The target is a DUF3237 family protein from Pseudomonadota, or possibly one domain of it: MMFPTLDDDSARFGLRLALRLAVTLGPDEEMGACAGGLRRNYPITGGCFVGRNIRGAVIGSGADISVLRPDGICEVDALYRIRAEDGTIIVVHNHGLYDAPEFGPRGRDYLVTRPAFIAPTGQHDWLNRSLFIGTVDDIEGGVLVSCYEVHRSQAA

The starting design is a 90-residue minibinder: SKKMIEAFMILFREMLNQGDDIEYKVDFTIEQDGDDIIIYLKIYDADDPSDSEDYTFKLNKKTKEASLSKPHKDVSFFFGILKDVLFNLN

This is the structural model for those sequences.
């Protein structure tokens, strides 16, 4: 008996840019070998962001708490706060998987995250009502983070 | 750093272009003159690059004083944040 092939229906999902952040990082904090892998942290020191009907600053007191797992995959795990121009404080939790060719013979270019938000009830709470995926791009002194809202395509 | 300023300019341009009626371009040049950081900013319609709005932002690293050559709410907002970032990096 042959297994059936999967029909690719990925067009059921779409992405819409929601938020982009320029995040500054401090000097890395190498912890070395720990029970779950090699650990390194990156303090978050500031930055700015723009999104749908929202803009503001990154509050400098969070960090990316990362681990390189024994299987060669790096987990990024950033937790920080942003402040919108209207004064609203929003928590950002950005967790993801990071791989690179230099991480081993199975390494590949891959960095995809699942950013999540804690926004207070009000004009920005749409951030609490969707799932997001994201990318992280290195820049000198920090990273550029892009967050895309995941939605379902309309059924006819 | 220069790349962080570039990232701020990307975000500023994206803010200007949240509507679809006009595509704005943002060109900039960074100079250092002693303790002064000077950013020359040109904002223009992609379809009419000869008609631009020009701004000069100056920041003194020693006194922490900043100025903008003419008022603009959005330019002032982003450069306020940029000032805080650049000051804390030095």
């Amino acid at each position: 008996m042959m297994f059936p092939t999967l029909d690719d229906d990925s067009a059921r999902f779409g992405l819409r840019l929601a938020l982009r952040l320029a995040v500054t990082l401090g000097p890395d904090e190498e912890m070395g070998a720990c029970a779950g892998g090699l650990r390194r942290n990156y303090p978050i020191t500031g930055g700015c962001f723009v999104g749908r009907n929202i803009r503001g600053a990154v509050i400098g007191s969070g960090a990316d708490i990362s681990v390189l797992r024994p299987d060669g995959i790096c987990e990024v795990d950033a937790l920080y706060r942003i402040r919108a121009e209207d004064g609203t404080i929003i928590v950002v939790h950005n967790h993801g998987l990071y791989d690179a060719p230099e991480f081993g013979p199975r390494g590949r270019d891959y960095l995809v995250t699942r950013p999540a938000f804690i926004a207070p009830t009000g004009q920005h709470d749409w951030l609490n009502r969707s799932l997001f995926i994201g990318t992280v791009d290195d820049i000198e002194g920090g990273v550029l983070v892009s967050c895309y809202e995941v939605h379902r395509s309309q059924a006819a | 750093s220069k790349k962080m300023i570039e990232a701020f300019m990307i975000l500023f341009r994206e803010m200007l272009n949240q509507g679809d009626d006009i595509e704005y371009k943002v060109d900039f040049t960074i100079e250092q003159d002693g303790d002064d950081i000077i950013i020359y900013l040109k904002i223009y319609d992609a379809d009419d690059p000869s008609d631009s709005e020009d701004y000069t932002f100056k920041l003194n690293k020693k006194t922490k004083e900043a100025s903008l050559s003419k008022p603009h709410k959005d330019v002032s907002f982003f450069f306020g944040i940029l000032k805080d970032v650049l000051f804390n990096l030095n």

The site lies mostly on the target's strands, where A22, G47, C48, V50, G56 and A57 form a largely nonpolar surface bordered by the charged R20, R55 and E140. The binder covers it with M4, F8, L11 and M15 from helix 1 and F77, F78, I81 and V85 from helix 2. Binder E14 and D74 form salt bridges with target R20 and R55, respectively, while binder loop residues S1 and Q18 hydrogen-bond to the target backbone. All structures and binding effects described here are computed predictions, not laboratory measurements.

The first variant, M4F/I81Y, has much weaker predicted binding than the starting design. Originally, binder M4 rests against target T24 and I139, and binder I81 against target C48, G56 and A57. The variant cannot be placed reliably on the target. Aromatic rings may be too bulky for these spaces, but the effects of the two changes cannot be separated.

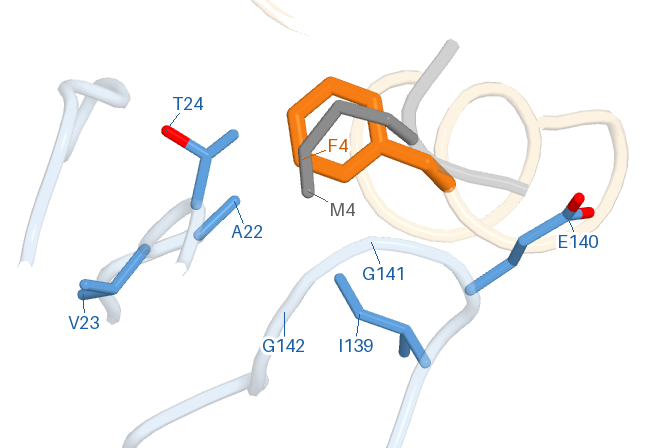
M4F is shown near target T24, I139 and E140, with the old side chain in gray, the new one in orange and target residues in blue. Here and below, any dashes link polar atoms that lie close in one sampled model; a bond that most other predictions lack is treated as absent in the text.

With M4K/E14W, predicted binding is weaker. Binder K4 still reaches target T24 but loses I139. Binder W14 lies against target L17, R20 and V50, giving up the salt bridge to R20. A few contacts appear elsewhere, but binder F8 loses target A22 and binder Q18 loses its hydrogen bond. The added surface apparently does not repay these losses, and the starting sequence remains the working design.

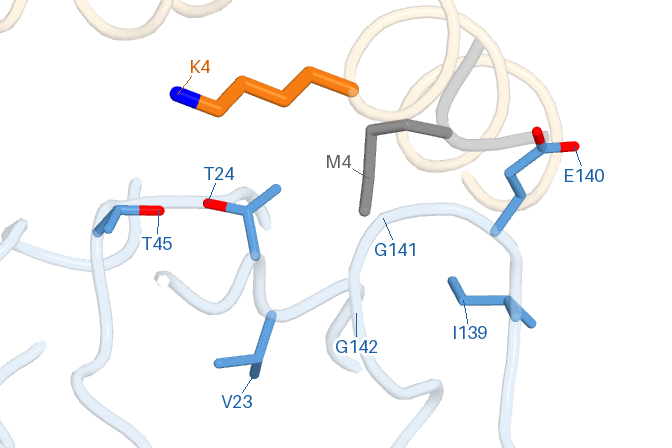
M4K is shown with target T24, I139 and E140.

L11E/F77Y makes predicted binding much weaker. In the working design, binder L11 sits among target R20, L21, A22 and C48, and binder F77 lies over target R55, G56 and E85. No dependable bound arrangement emerges for the variant. Burying a carboxylate at position 11 is a plausible cost, even near an arginine, although this pair does not isolate it.

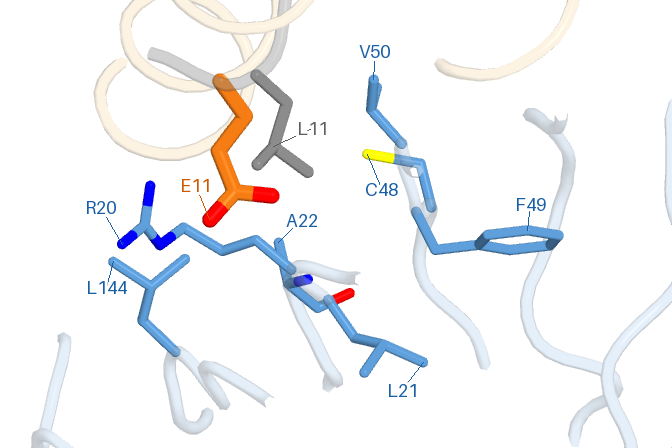
L11E is overlaid on the earlier design's pose, among target R20, L21, A22 and C48.

Predicted binding for L11D/F78L is also much weaker, and the binder's placement is uncertain. Aspartate puts a charge where leucine made nonpolar contacts, while F78L removes a helix 2 ring that touched target V50 and R55. The two acidic replacements suggest that binder position 11 needs a hydrophobic side chain, though each comes with a second change.

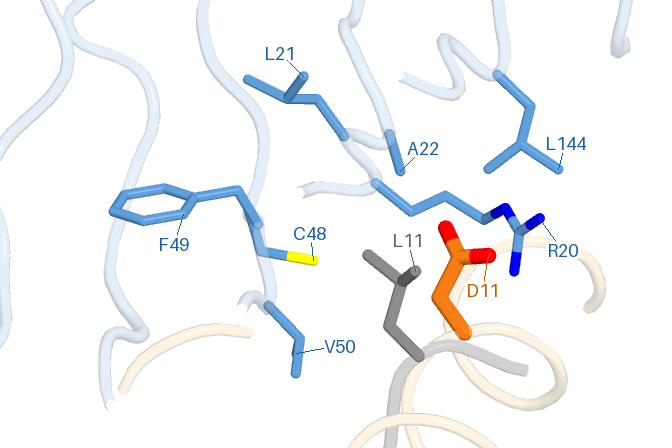
L11D is overlaid on the earlier design's pose, near target R20, A22, C48 and V50.

L11V alone leaves predicted binding about the same. The shorter, branched valine keeps target A22 and C48 and trades R20 and L21 for F49 and V50. Elsewhere, binder A7 replaces M4 against target I139, binder V85 gains target G46, and binder F78 loses target V50. These shifts appear to balance, and the working design keeps leucine.

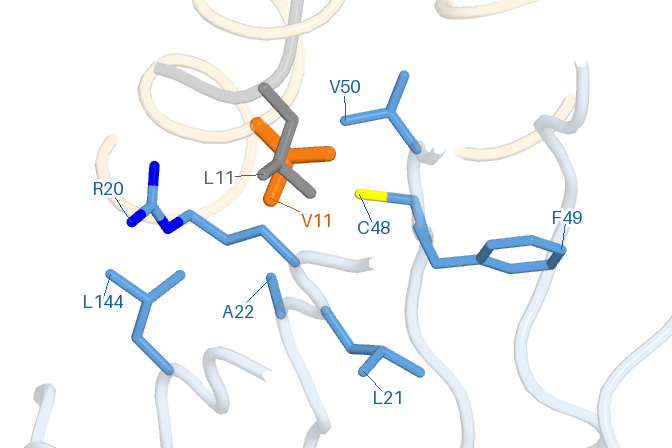
L11V is shown with target A22, C48, F49 and V50.

I10F gives stronger predicted binding. Binder I10, on helix 1, has no lasting contact with the target, whereas phenylalanine reaches target R20 and L144. An aromatic ring can lie against both an arginine and a leucine, so the gain probably comes from extending the interface at its edge. I10F enters the working design.

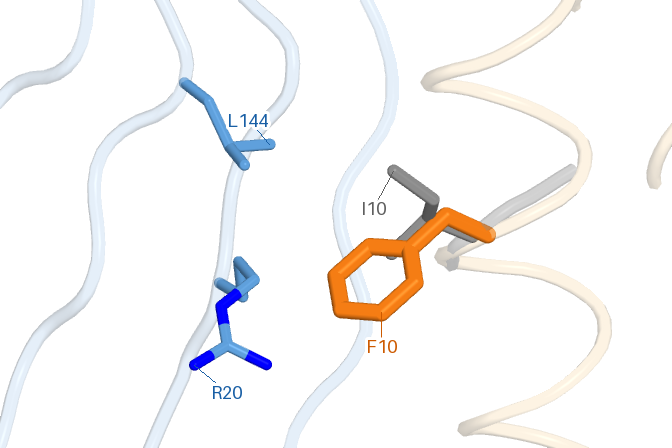
I10F is shown beside target R20 and L144.

When F8Y/E14M is added, predicted binding becomes much weaker, with no reliable model of the complex. Binder F8 normally lies on target A22, G47 and C48, where small residues let a ring approach the strands closely. A hydroxyl there may lack room or a hydrogen-bonding partner. E14M also removes the charge that pairs with target R20, so either change could be responsible.

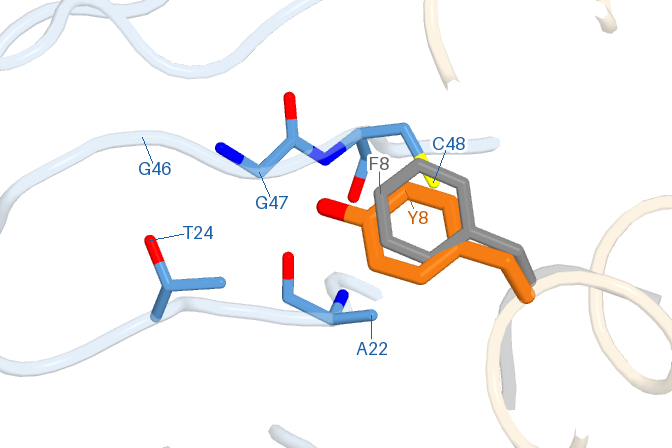
F8Y is overlaid on the earlier design's pose, against target A22, G47 and C48.

L11V, now in the presence of F10, yields weaker predicted binding. Valine touches target C48, F49 and V50 and gives up R20, L21 and, this time, A22. Losing A22 may explain why a previously neutral change now carries a cost. The effect of a change can evidently depend on its neighbours, and L11 stays.

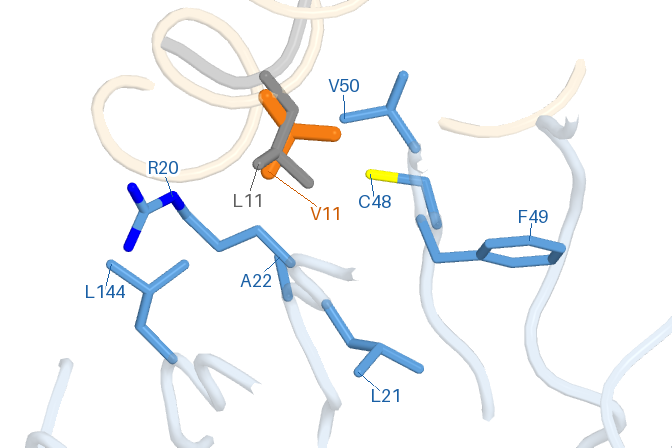
L11V is shown among target R20, L21, A22, C48 and V50.

The single change Q18D makes predicted binding much weaker. Binder Q18 hydrogen-bonds to the backbone of target G51, while aspartate only grazes target G51, R52 and N53. Binder E14 also loses its close fit against target R20. Aspartate is shorter than glutamine and has no side-chain hydrogen-bond donor, which probably prevents it from making the same link.

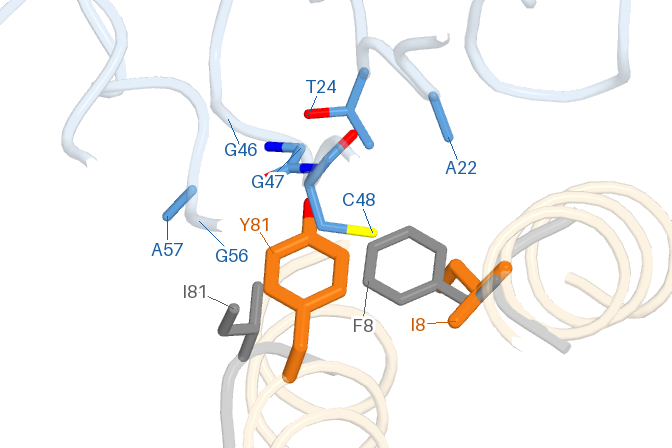
I81Y and F8I are shown with target A22, G47, C48, G56 and A57.

That close-up belongs to F8I/I81Y, the variant tried just before Q18D on the same working design, for which predicted binding is much weaker. Isoleucine removes the flat ring that covers target A22, G47 and C48, while tyrosine adds bulk and a hydroxyl over target C48, G56 and A57. The variant has no trustworthy bound position. Both variants containing I81Y behave this way, consistent with crowding there, but neither isolates it.

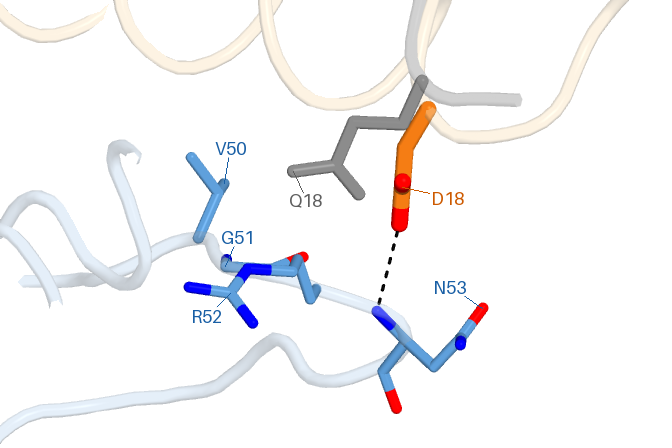
Q18D is shown near target G51, R52 and N53.

With E14D/F77Y, predicted binding is stronger. Binder D14 keeps the salt bridge to target R20 but no longer lies against that side chain, and binder Y77 covers the same target R55, G56 and E85 as phenylalanine did. Binder M4 gains target G142, while binder F10 loses target R20. A hydroxyl may suit the charged surroundings of position 77, but the contacts do not show which change helps. The result does point to L11E as the likelier problem in L11E/F77Y. Both E14D and F77Y join the working design.

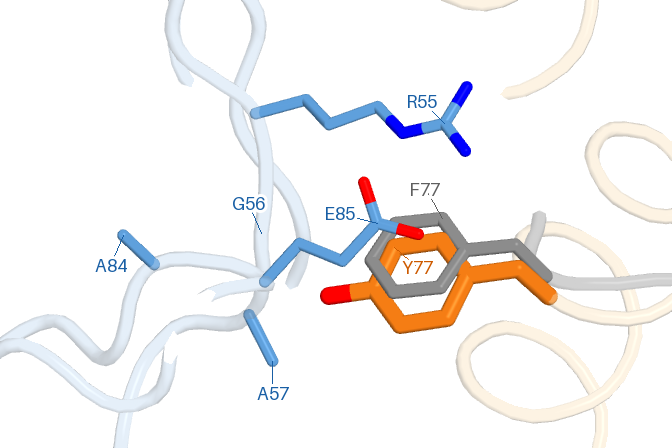
F77Y is shown with target R55, G56 and E85.

For M4L/Q18D, predicted binding is weaker. Binder M4 now spans target A22, T24, I139 and G142, of which leucine retains only T24, suggesting that methionine's length and flexibility matter. Binder D18 loses the bond to target G51 but meets target R52 and hydrogen-bonds to the backbone of target N53. That alternative link may soften the loss relative to the earlier Q18D variant, although the backgrounds differ.

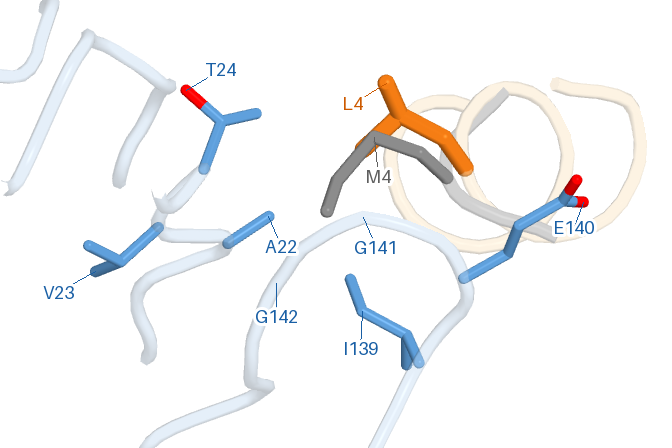
M4L is shown among target A22, T24, I139 and G142.

F8Y/V85A leads to much weaker predicted binding and leaves the binder without a well-defined position. Tyrosine again brings a hydroxyl to the ring that covers target A22, G47 and C48, and alanine shortens the helix 2 side chain that touches target G47. Every replacement of binder F8 has accompanied a large loss, suggesting a close fit for phenylalanine, though always alongside another change.

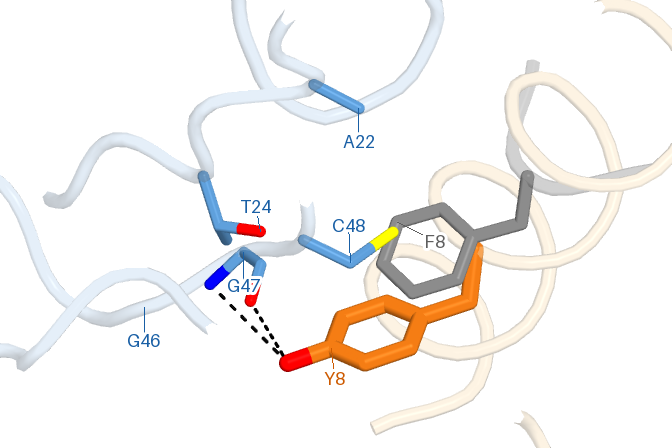
F8Y is shown with target A22, G46, G47 and C48.

Combining S1M/L11V makes predicted binding much weaker. Binder S1 sits against target E140 and hydrogen-bonds to its backbone, whereas methionine makes only glancing contact. Binder V11 again exchanges target R20 and L21 for F49 and V50, and binder M4 loses target I139 and G142. Together, the changes seem to loosen the N-terminal end of helix 1 from the target.

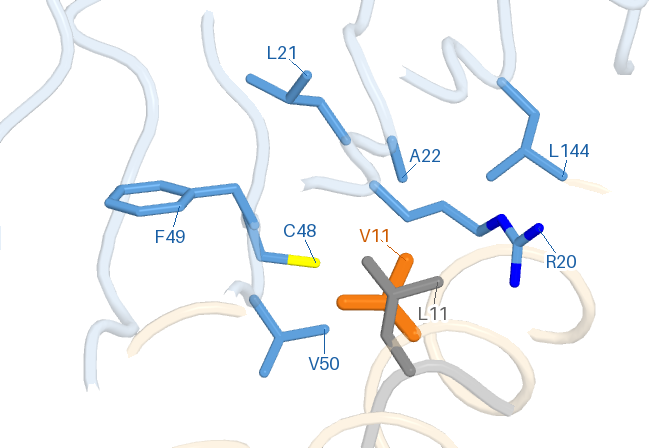
L11V is shown near target R20, L21, F49 and V50.

Predicted binding with S1M/S50E is weaker. Binder M1 again lacks the hydrogen bond to target E140, and binder M4 loses target G142, although binder F10 picks up target R20 and L144. Binder position 50, in a loop, makes no persistent target contact as either serine or glutamate, so S1M is the likelier cause.

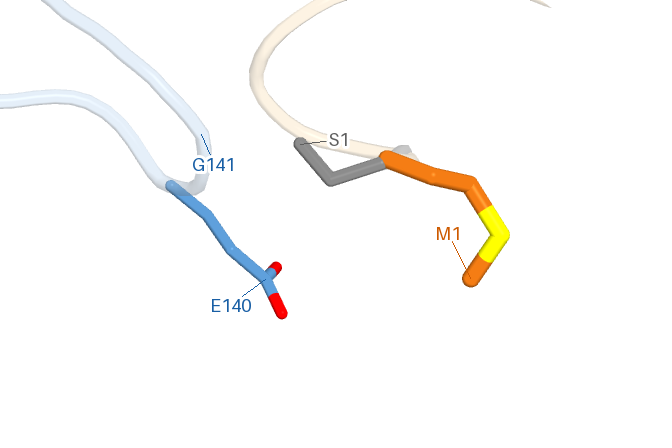
S1M is shown beside target E140 and G141.

S1M by itself also gives weaker predicted binding. The hydrogen bond to target E140 disappears, as does the contact between binder M4 and target G142. A small polar residue thus appears to hold the binder's N-terminus against this target loop. S50E is not needed to explain the preceding loss, while the larger loss with S1M/L11V suggests an added cost from valine.

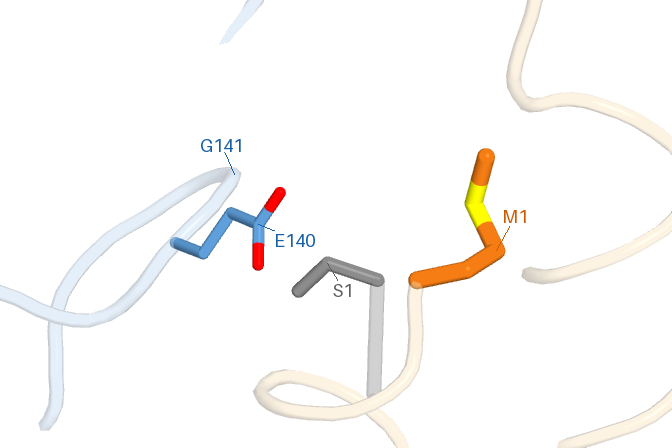
S1M is shown with target loop residues E140 and G141.

The best design carries I10F/E14D/F77Y, has a confidently modelled interface, and shows much stronger predicted binding than the start: SKKMIEAFMFLFRDMLNQGDDIEYKVDFTIEQDGDDIIIYLKIYDADDPSDSEDYTFKLNKKTKEASLSKPHKDVSYFFGILKDVLFNLN

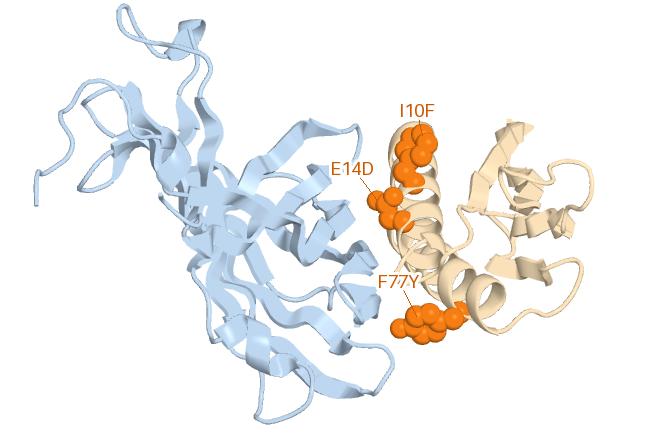
The whole final complex is shown with the target in pale blue, the binder in pale orange and the side chains changed by I10F/E14D/F77Y as orange spheres.

The predictions favor a binder that covers this target's strands with closely fitting hydrophobic side chains: flexible methionine at binder position 4, phenylalanine at 8, leucine at 11 and isoleucine at 81, supported by M15, F78 and V85. Phenylalanine at 10 helps when introduced, although its contacts do not persist in the final model. Around this core, the favored design has serine at 1 and glutamine at 18 bonding to the backbone of target E140 and G51, and acidic residues at 14 and 74 pairing with target R20 and R55. Aspartate at 14 and tyrosine at 77 are favored as a pair. Single changes argue against methionine at 1, aspartate at 18 and, once F10 is present, valine at 11. Paired changes argue, less directly, against charge at 11, loss of the acid at 14, tyrosine at 81, and replacing M4 or F8.